Q: The target is the single-stranded DNA-binding protein from Hyphomicrobiales, and the binder is a 69-residue minibinder. Structures and effects alike come from computed interface scores, not from experiment.

Target sequence: MFHASVYGRIGQDPVQRTSAAGNTWATASIACDIASEGGPPLWLSIVAFGKIAELLLRHDKGDLLSISGKLQVNRWRDRDGNQREQLQIIADTVISARTVRPAGGRKRQQPREEQQLNLA

Starting binder, the first incumbent: SKELEKLFEKVMKNGDEEAFNKLRDLLYRILADSPEGIELINFLNAAFQTSLEYFKDVFEEAMEEVKKQ

Computed backbone of the complex, before any changes:
């Protein structure tokens, strides 16, 4: 088993998926700078399940974060016969530098006075 | 698709890795022309390594993509 930790930017908004059983899982991609002198980023696929998926889903396109988990390579042959590869992390840890925002400002807005005004 | 169902049941019964490998390879061939299908199979790999419950969830999505072919 190969465990890795990577730091990079999410390429697109994470995608939430839900099963018929109500289990949540989520997917994203992350671009990591691996070249000391330039070059294209390394793209990794991220998949997360359960609570880790919920953490991943709090992020948006372009957010910086750290992902740790099992690294694996998916290999297949496409229609044209070309070998394809994808690096994928099965996430067990999602850490944002400082970009984790509170879950929106939607709190229950019931000042005491407004709820009591109906007692007449 | 009866071959897919047999392999799926073997995986669900025992976590049979050989059955999973056969199932995955068959799905790659069936869904070779579907980018969404290929992506689902790659997630199926992750799900199989995580739990049979997640494997079932991702497999069901993959089968919906099979039906579109």
């Amino acid at each position: 088993m190969f465990h890795a930790s990577v730091y990079g930017r999410i390429g697109q908004d994470p995608v939430q998926r839900t099963s018929a059983a109500g289990n949540t899982w989520a997917t994203a991609s992350i671009a990591c700078d691996i070249a000391s002198e330039g070059g294209p980023p390394l793209w990794l696929s991220i998949v997360a399940f359960g609570k880790i998926a919920e953490l991943l889903l709090r992020h948006d396109k372009g957010d910086l974060l750290s992902i740790s988990g099992k690294l694996q390579v998916n290999r297949w042959r496409d229609r044209d016969g070309n070998q394809r590869e994808q690096l994928q992390i099965i996430a067990d840890t999602v850490i944002s530098a400082r970009t984790v925002r509170p879950a929106g400002g939607r709190k229950r807005q019931q000042p005491r006075e407004e709820q009591q005004l109906n007692l007449a | 698709s009866k071959e897919l169902e047999k392999l799926f049941e073997k995986v669900m019964k025992n976590g049979d890795e050989e059955a999973f490998n056969k199932l995955r390879d068959l799905l790659y061939r069936i869904l070779a022309d579907s980018p969404e299908g290929i992506e689902l199979i790659n997630f199926l790999n992750a799900a199989f390594q995580t739990s049979l419950e997640y494997f079932k969830d991702v497999f069901e999505e993959a089968m919906e993509e099979v039906k579109k072919q």

The first trial is A46V. A46 sits on the binder's helix 3, against the target's F49 and I90. What does valine do there?

A: The replacement is expected to hurt badly. V46 still touches F49 and I90 and adds V47 and Q88, but the neighboring binder residues A47 and T50 lose their contact with F49. The likely reason is size: a larger side chain at 46 may push its neighbors off F49. The starting design remains the incumbent.

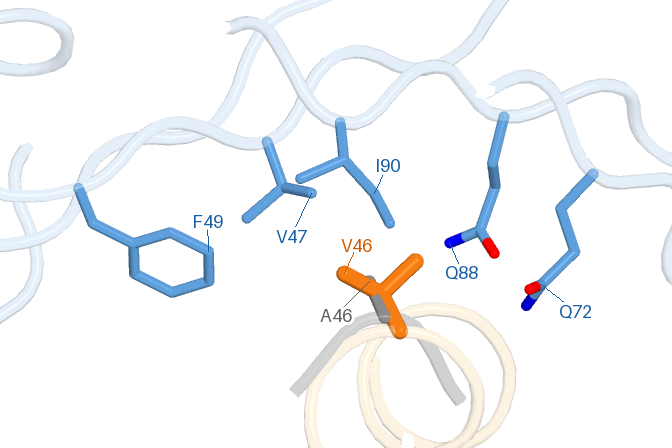
A46V in close-up, with the old side chain gray, the new one orange and the target's V47, F49, Q72, Q88 and I90 blue. The close-ups each come from a single predicted structure, whose polar contacts are dashed; the text goes by what most predictions agree on, which may be fewer bonds.

Q: The next trial is one residue along helix 3: A47E. A47 rests on the target's F49. What follows from a longer, charged side chain?

A: By the score, the glutamate version is far inferior, and the incumbent stays. E47 still touches F49, while the binder's T50 loses that contact and N42 loses both its contact with W76 and its backbone hydrogen bond to Q88. Elsewhere, E39 gains a modelled salt bridge with the target's R17, which evidently doesn't compensate. A charged group probably suits the aromatic F49 poorly.

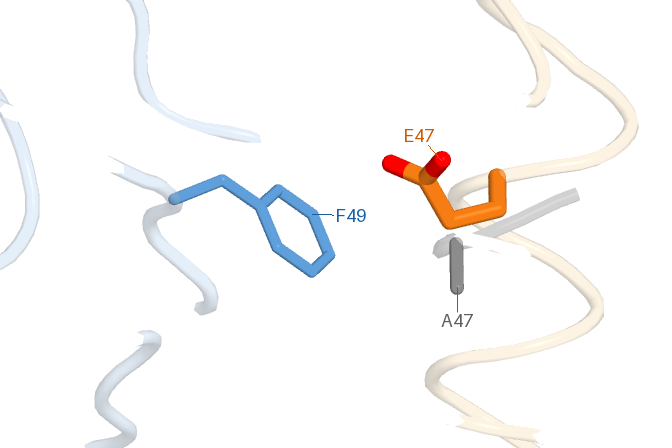
A47E in close-up, beside the target's F49.

Q: Now helix 4, with D57K. D57 hydrogen-bonds to the target's S19 and N23 and lies against S19. Does a positive charge work in its place?

A: Predicted affinity is lower, so D57 is kept. K57 makes only glancing contact with T18, A20, A21 and N23, and neither hydrogen bond survives. Lysine is longer and carries the opposite charge, so it probably can't replace what the shorter, acidic aspartate does beside these polar residues.

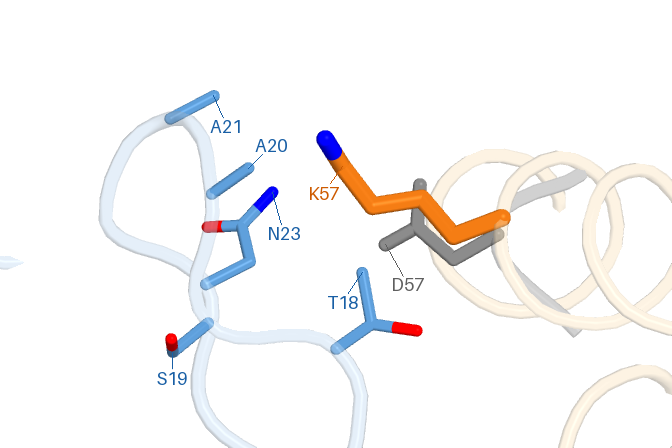
D57K in close-up, with the target's T18, S19, A20, A21 and N23.

Q: Back to position 46, where alanine touches F49 and I90. This trial is A46W, the largest side chain available. What happens?

A: The tryptophan design is expected to be a weaker binder, though the drop is smaller than with valine. W46 keeps both F49 and I90, and the binder's E39 and F43 pick up new contacts with S45 and Q88. Against that, A47 comes away from F49, N42 loses its backbone hydrogen bond to Q88, and Q49 loses its bond to K70. Bulk again seems to disturb the neighbors, but since valine does worse, size alone doesn't set the penalty. The incumbent is unchanged.

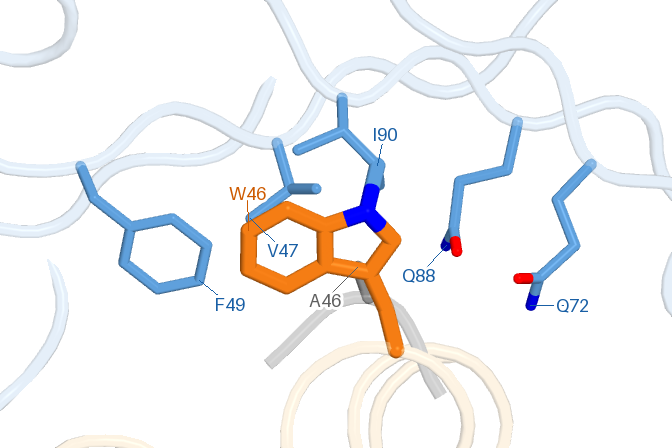
A46W in close-up, with the target's V47, F49, Q72, Q88 and I90.

Q: Then a polar option at the same place, A46Q. Can glutamine replace alanine's contacts with F49 and I90?

A: It is expected to hurt severely, and A46 stays. The model doesn't settle on a reliable placement for this design, so there are no new contacts to interpret. A plausible reason is that glutamine is both larger than alanine and polar, in a spot facing the nonpolar F49 and I90.

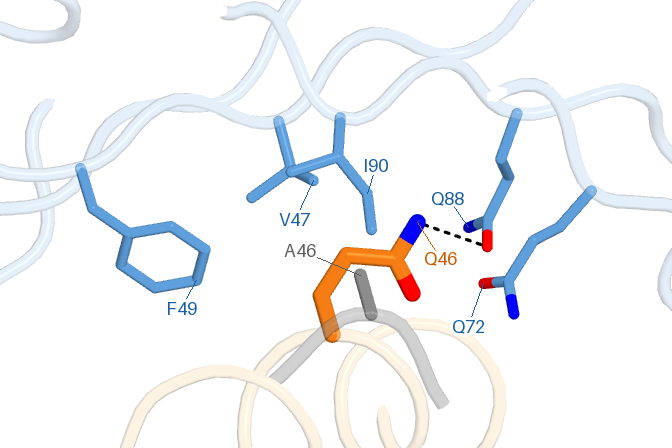
A46Q in close-up, with the target's V47, F49, Q72, Q88 and I90.

Q: The next trial is T50V, further along helix 3. T50 touches the target's F49. Valine is about the same size but has no hydroxyl. Does that matter?

A: Yes: the valine version is superior by the score, and it becomes the incumbent. V50 touches the same residue, F49, and no other contact changes. The gain probably comes from putting a fully nonpolar side chain against an aromatic one.

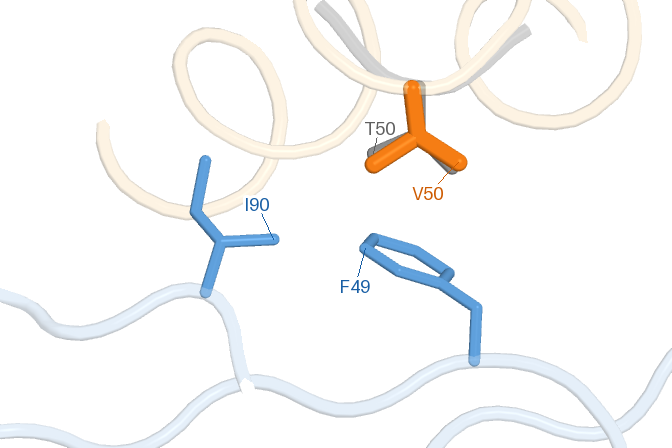
T50V in close-up, with the target's F49 and I90.

Q: With V50 in place, a double replacement follows: Y28V/I38V. Y28 on helix 2 and I38 on helix 3 both lie against the target's W76. How does the pair fare?

A: Predicted affinity is much lower, and the incumbent holds. V38 still reaches W76, but V28 has no steady contact with the target. The binder's N42 also loses its backbone hydrogen bond to Q88, and N45 its contact with N74. Valine is smaller than tyrosine and lacks its ring, which may be why W76 is left less covered. The two changes came together, so their shares can't be separated.

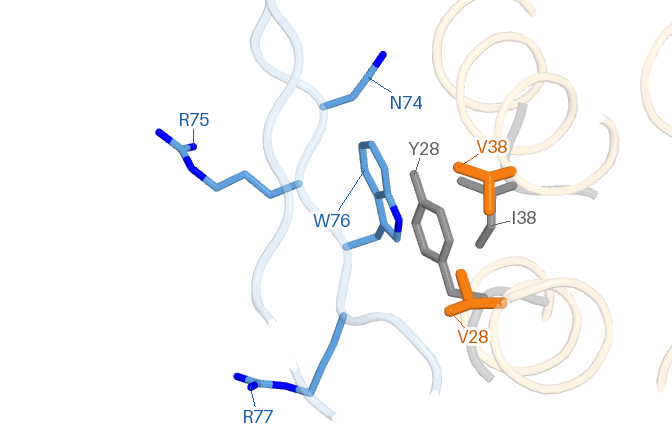
Y28V/I38V in close-up, with the target's N74, R75, W76 and R77.

Q: Another pair: L40D/V50I, both on helix 3. L40 only grazes the target's R17 and W25, while V50 touches F49. What is the result?

A: This pair is expected to be a far weaker binder, and both replacements are dropped. The whole binder settles in a different pose, in which neither D40 nor I50 has a steady contact with the target. With the pose changed and two edits made at once, the contacts can't show which one is responsible.

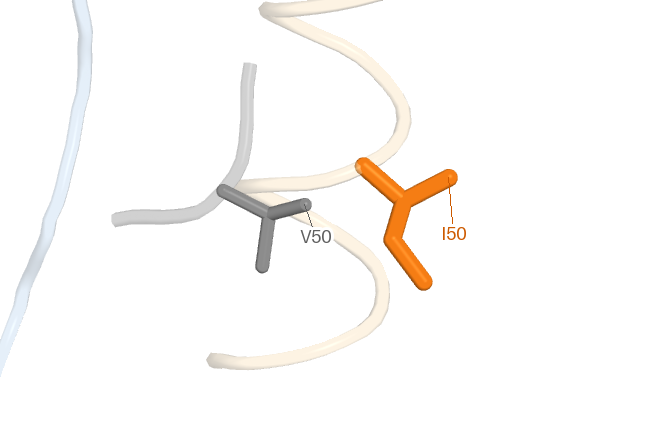
V50I in close-up, with the old binder laid onto the new pose and no target residue close enough to be drawn.

Q: Helix 4 again, with Y54A. Y54 touches the target's F49 and hydrogen-bonds to the backbone of G50. Alanine removes nearly all of that side chain. What is the cost?

A: Almost none: the two designs are level by the score, and the incumbent keeps Y54. A54 still touches F49, and the binder's V58 now reaches F49 too, while the bond to G50 is gone. That bond probably contributes little to the prediction.

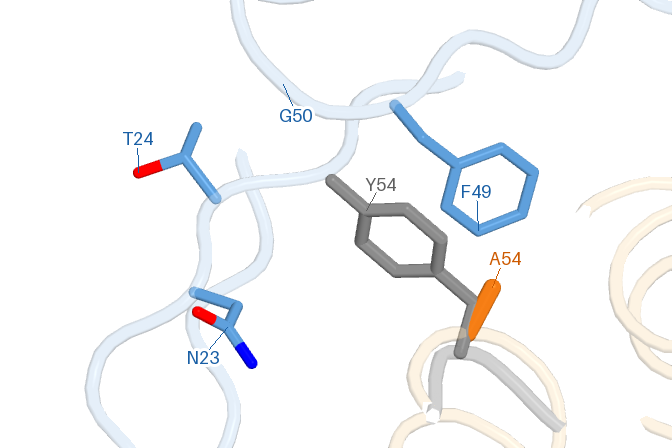
Y54A in close-up, with the target's N23, T24, F49 and G50.

Q: Position 38 returns on its own, as I38Y. Isoleucine lies against W76. Would an aromatic ring there do more?

A: It is expected to hurt, and I38 stays. Y38 actually gains contacts, touching W76, R77 and D78 and hydrogen-bonding to the backbone of R77. Meanwhile the binder's N42 loses its backbone hydrogen bond to Q88, and N45 its contact with N74. Those losses may outweigh the gains, but the contacts alone don't settle it.

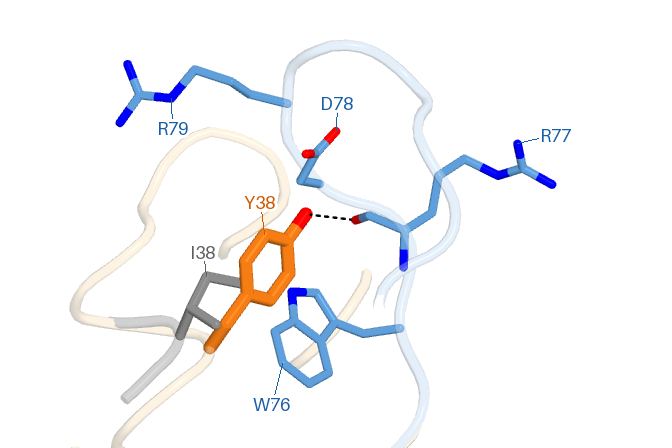
I38Y in close-up, with the target's W76, R77, D78 and R79.

Q: Next, Y28L/A46L. Y28 touches W76, and in the present incumbent A46 touches V47, F49 and I90. What do two leucines do?

A: By the score this design is far inferior, so neither leucine is carried forward. L28 has no steady contact with the target. L46 shifts to K70, Q72, Q88, I89 and I90, leaving V47 and F49, and A47 loses F49 as well. Leucine is probably too large at 46, as the earlier replacements there suggest, but the loss at 28 is mixed in with it.

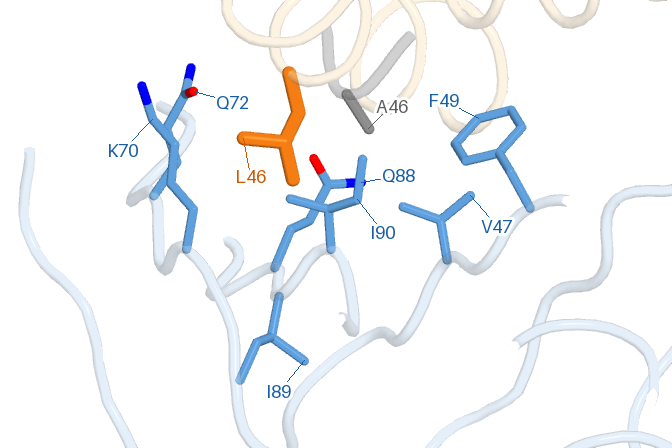
A46L in close-up, with the target's V47, F49, K70, Q72, Q88, I89 and I90.

Q: A single replacement at position 40 now: L40M. Leucine makes only light contact with R17 and W25. Does methionine differ?

A: Hardly; predicted affinity is about the same, and the incumbent keeps L40. M40 grazes the same two residues. The binder's E36 loses a salt bridge with R17, and N42 its contact with W76, without a visible penalty. Methionine and leucine are both nonpolar and similar in size, which fits the flat result.

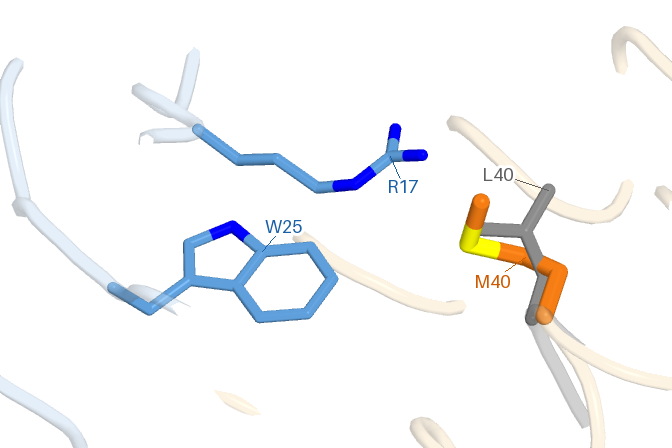
L40M in close-up, with the target's R17 and W25.

Q: The next trial is N45R on helix 3. N45 touches the target's N74 and hydrogen-bonds to it. What does a long, positively charged side chain do?

A: The arginine design is expected to be a stronger binder and becomes the incumbent. R45 keeps a hydrogen bond to N74, adds one to the backbone of V73, and lies against Q72. N42 loses its contact with W76, and Q49 its bond to K70. Arginine's extra length and hydrogen-bonding capacity probably let it reach more of this polar strand.

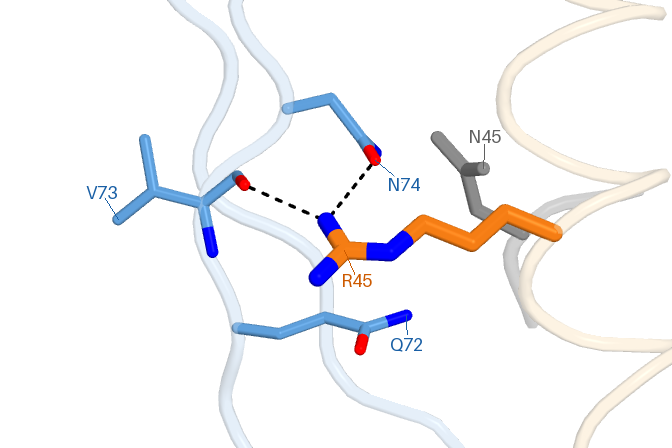
N45R in close-up, with the target's Q72, V73 and N74.

Q: With V50 and R45 in place, E39V/F43L is tried. E39 has no steady contact with the target; F43 lies against W25, T27 and V47. What changes?

A: Predicted affinity falls sharply, and the incumbent stands. L43 keeps all three contacts and adds R17, V39 grazes R17, and Q49 and Y54 each gain a hydrogen bond. Nothing in these contacts explains so large a drop, and the pair can't be split.

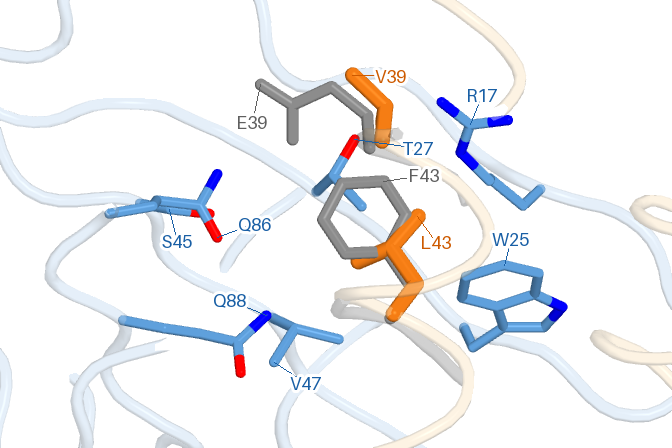
E39V/F43L in close-up, with the target's R17, W25, T27, S45, V47, Q86 and Q88.

Q: Now Y28K/N42S. Y28 touches W76. N42 touches N74, hydrogen-bonds to Q86, and bonds to Q88 through its backbone. Can lysine and serine stand in?

A: The pair is expected to hurt greatly, and neither is kept. K28 has no steady contact with the target. S42 still touches N74 and hydrogen-bonds to Q88, but the bond to Q86 is gone. Lysine has no aromatic ring to offer W76, and serine is shorter than asparagine; either could contribute.

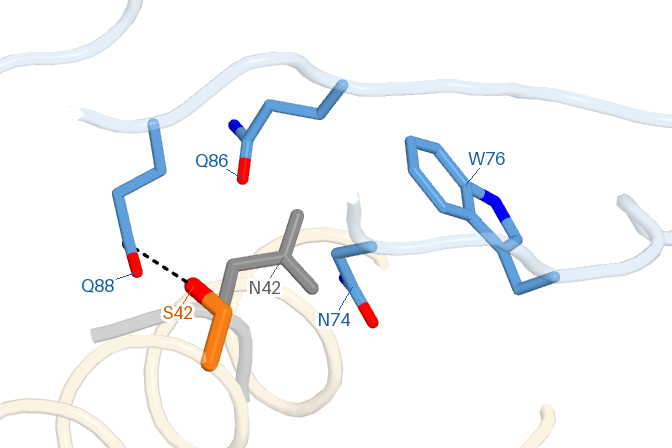
N42S in close-up, with the target's N74, W76, Q86 and Q88.

Q: Positions 39 and 43 come up again, as E39Q/F43E. E39 still has no steady contact, and F43 touches W25, T27 and V47. What does this pair do?

A: It is superior by the score and becomes the incumbent. E43 forms a salt bridge with R17, hydrogen-bonds to W25 and touches T27. Q39 grazes R17, T27, S45 and Q86. The binder's E61 gives up its own salt bridge with R17 and rests on W25 instead, and E53 loses its bond to N23. A negative charge near the positive R17 is a likely reason, though the share due to Q39 is unknown.

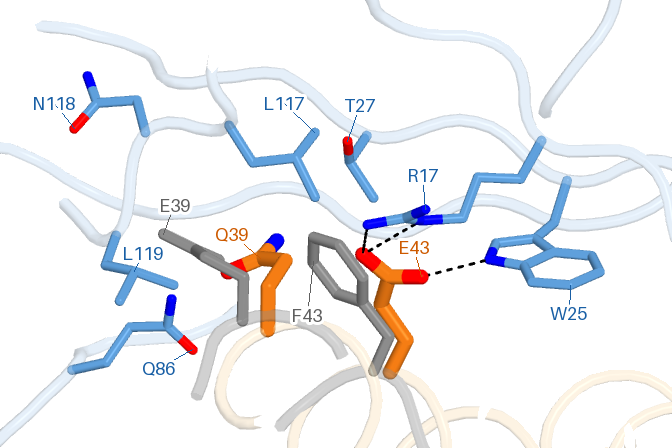
E39Q/F43E in close-up, with the target's R17, W25, T27, Q86, L117, N118 and L119.

Q: Which design is best overall?

A: The last incumbent, which carries T50V, N45R and E39Q/F43E. It is predicted to be far better than the start.

Best design: SKELEKLFEKVMKNGDEEAFNKLRDLLYRILADSPEGIQLINELRAAFQVSLEYFKDVFEEAMEEVKKQ

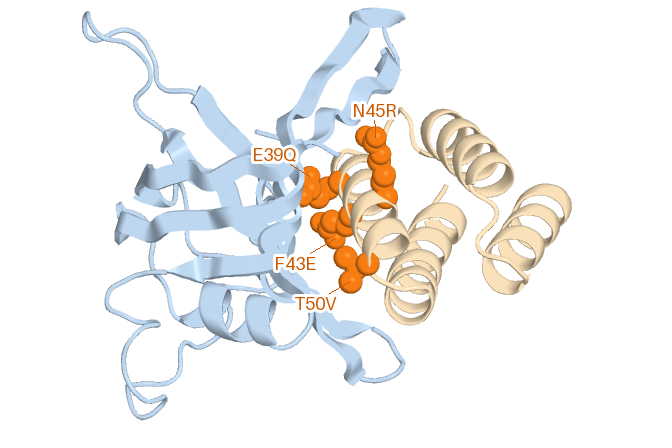
The whole complex, with the target pale blue, the binder pale orange and the side chains that differ from the start shown as orange spheres.

Q: What, then, does this target want from a binder?

A: Around F49, the predictions favor small or compact nonpolar side chains on helix 3: alanine at 46 and 47, valine at 50. Every replacement tried at 46 scores worse, with leucine tested only alongside Y28L, and glutamate at 47 is strongly disfavored.

At W76, they favor keeping Y28 and I38. Tyrosine at 38 scores worse by itself. Valine, leucine and lysine at 28 all lose W76 in poor designs, but each came with a second edit, so the case for Y28 is suggestive rather than proven.

Along the polar stretch from Q72 to N74, a long side chain that can hydrogen-bond, such as R45, is favored. N42 is probably worth keeping beside it, though serine there was tried only together with Y28K. Near S19 and N23, the acidic D57 is preferred to lysine.

Near R17, glutamate at 43 looks favorable when paired with Q39, while leucine at 43 paired with V39 does not. Positions 40 and 54 seem more tolerant: methionine and alanine, respectively, change little. Aspartate at 40 remains a risk, since it appeared in the pair that shifted the pose.

The main things to avoid are bulk at 46, charge against F49, and judging a design by its number of contacts, since several replacements gain contacts and still score worse.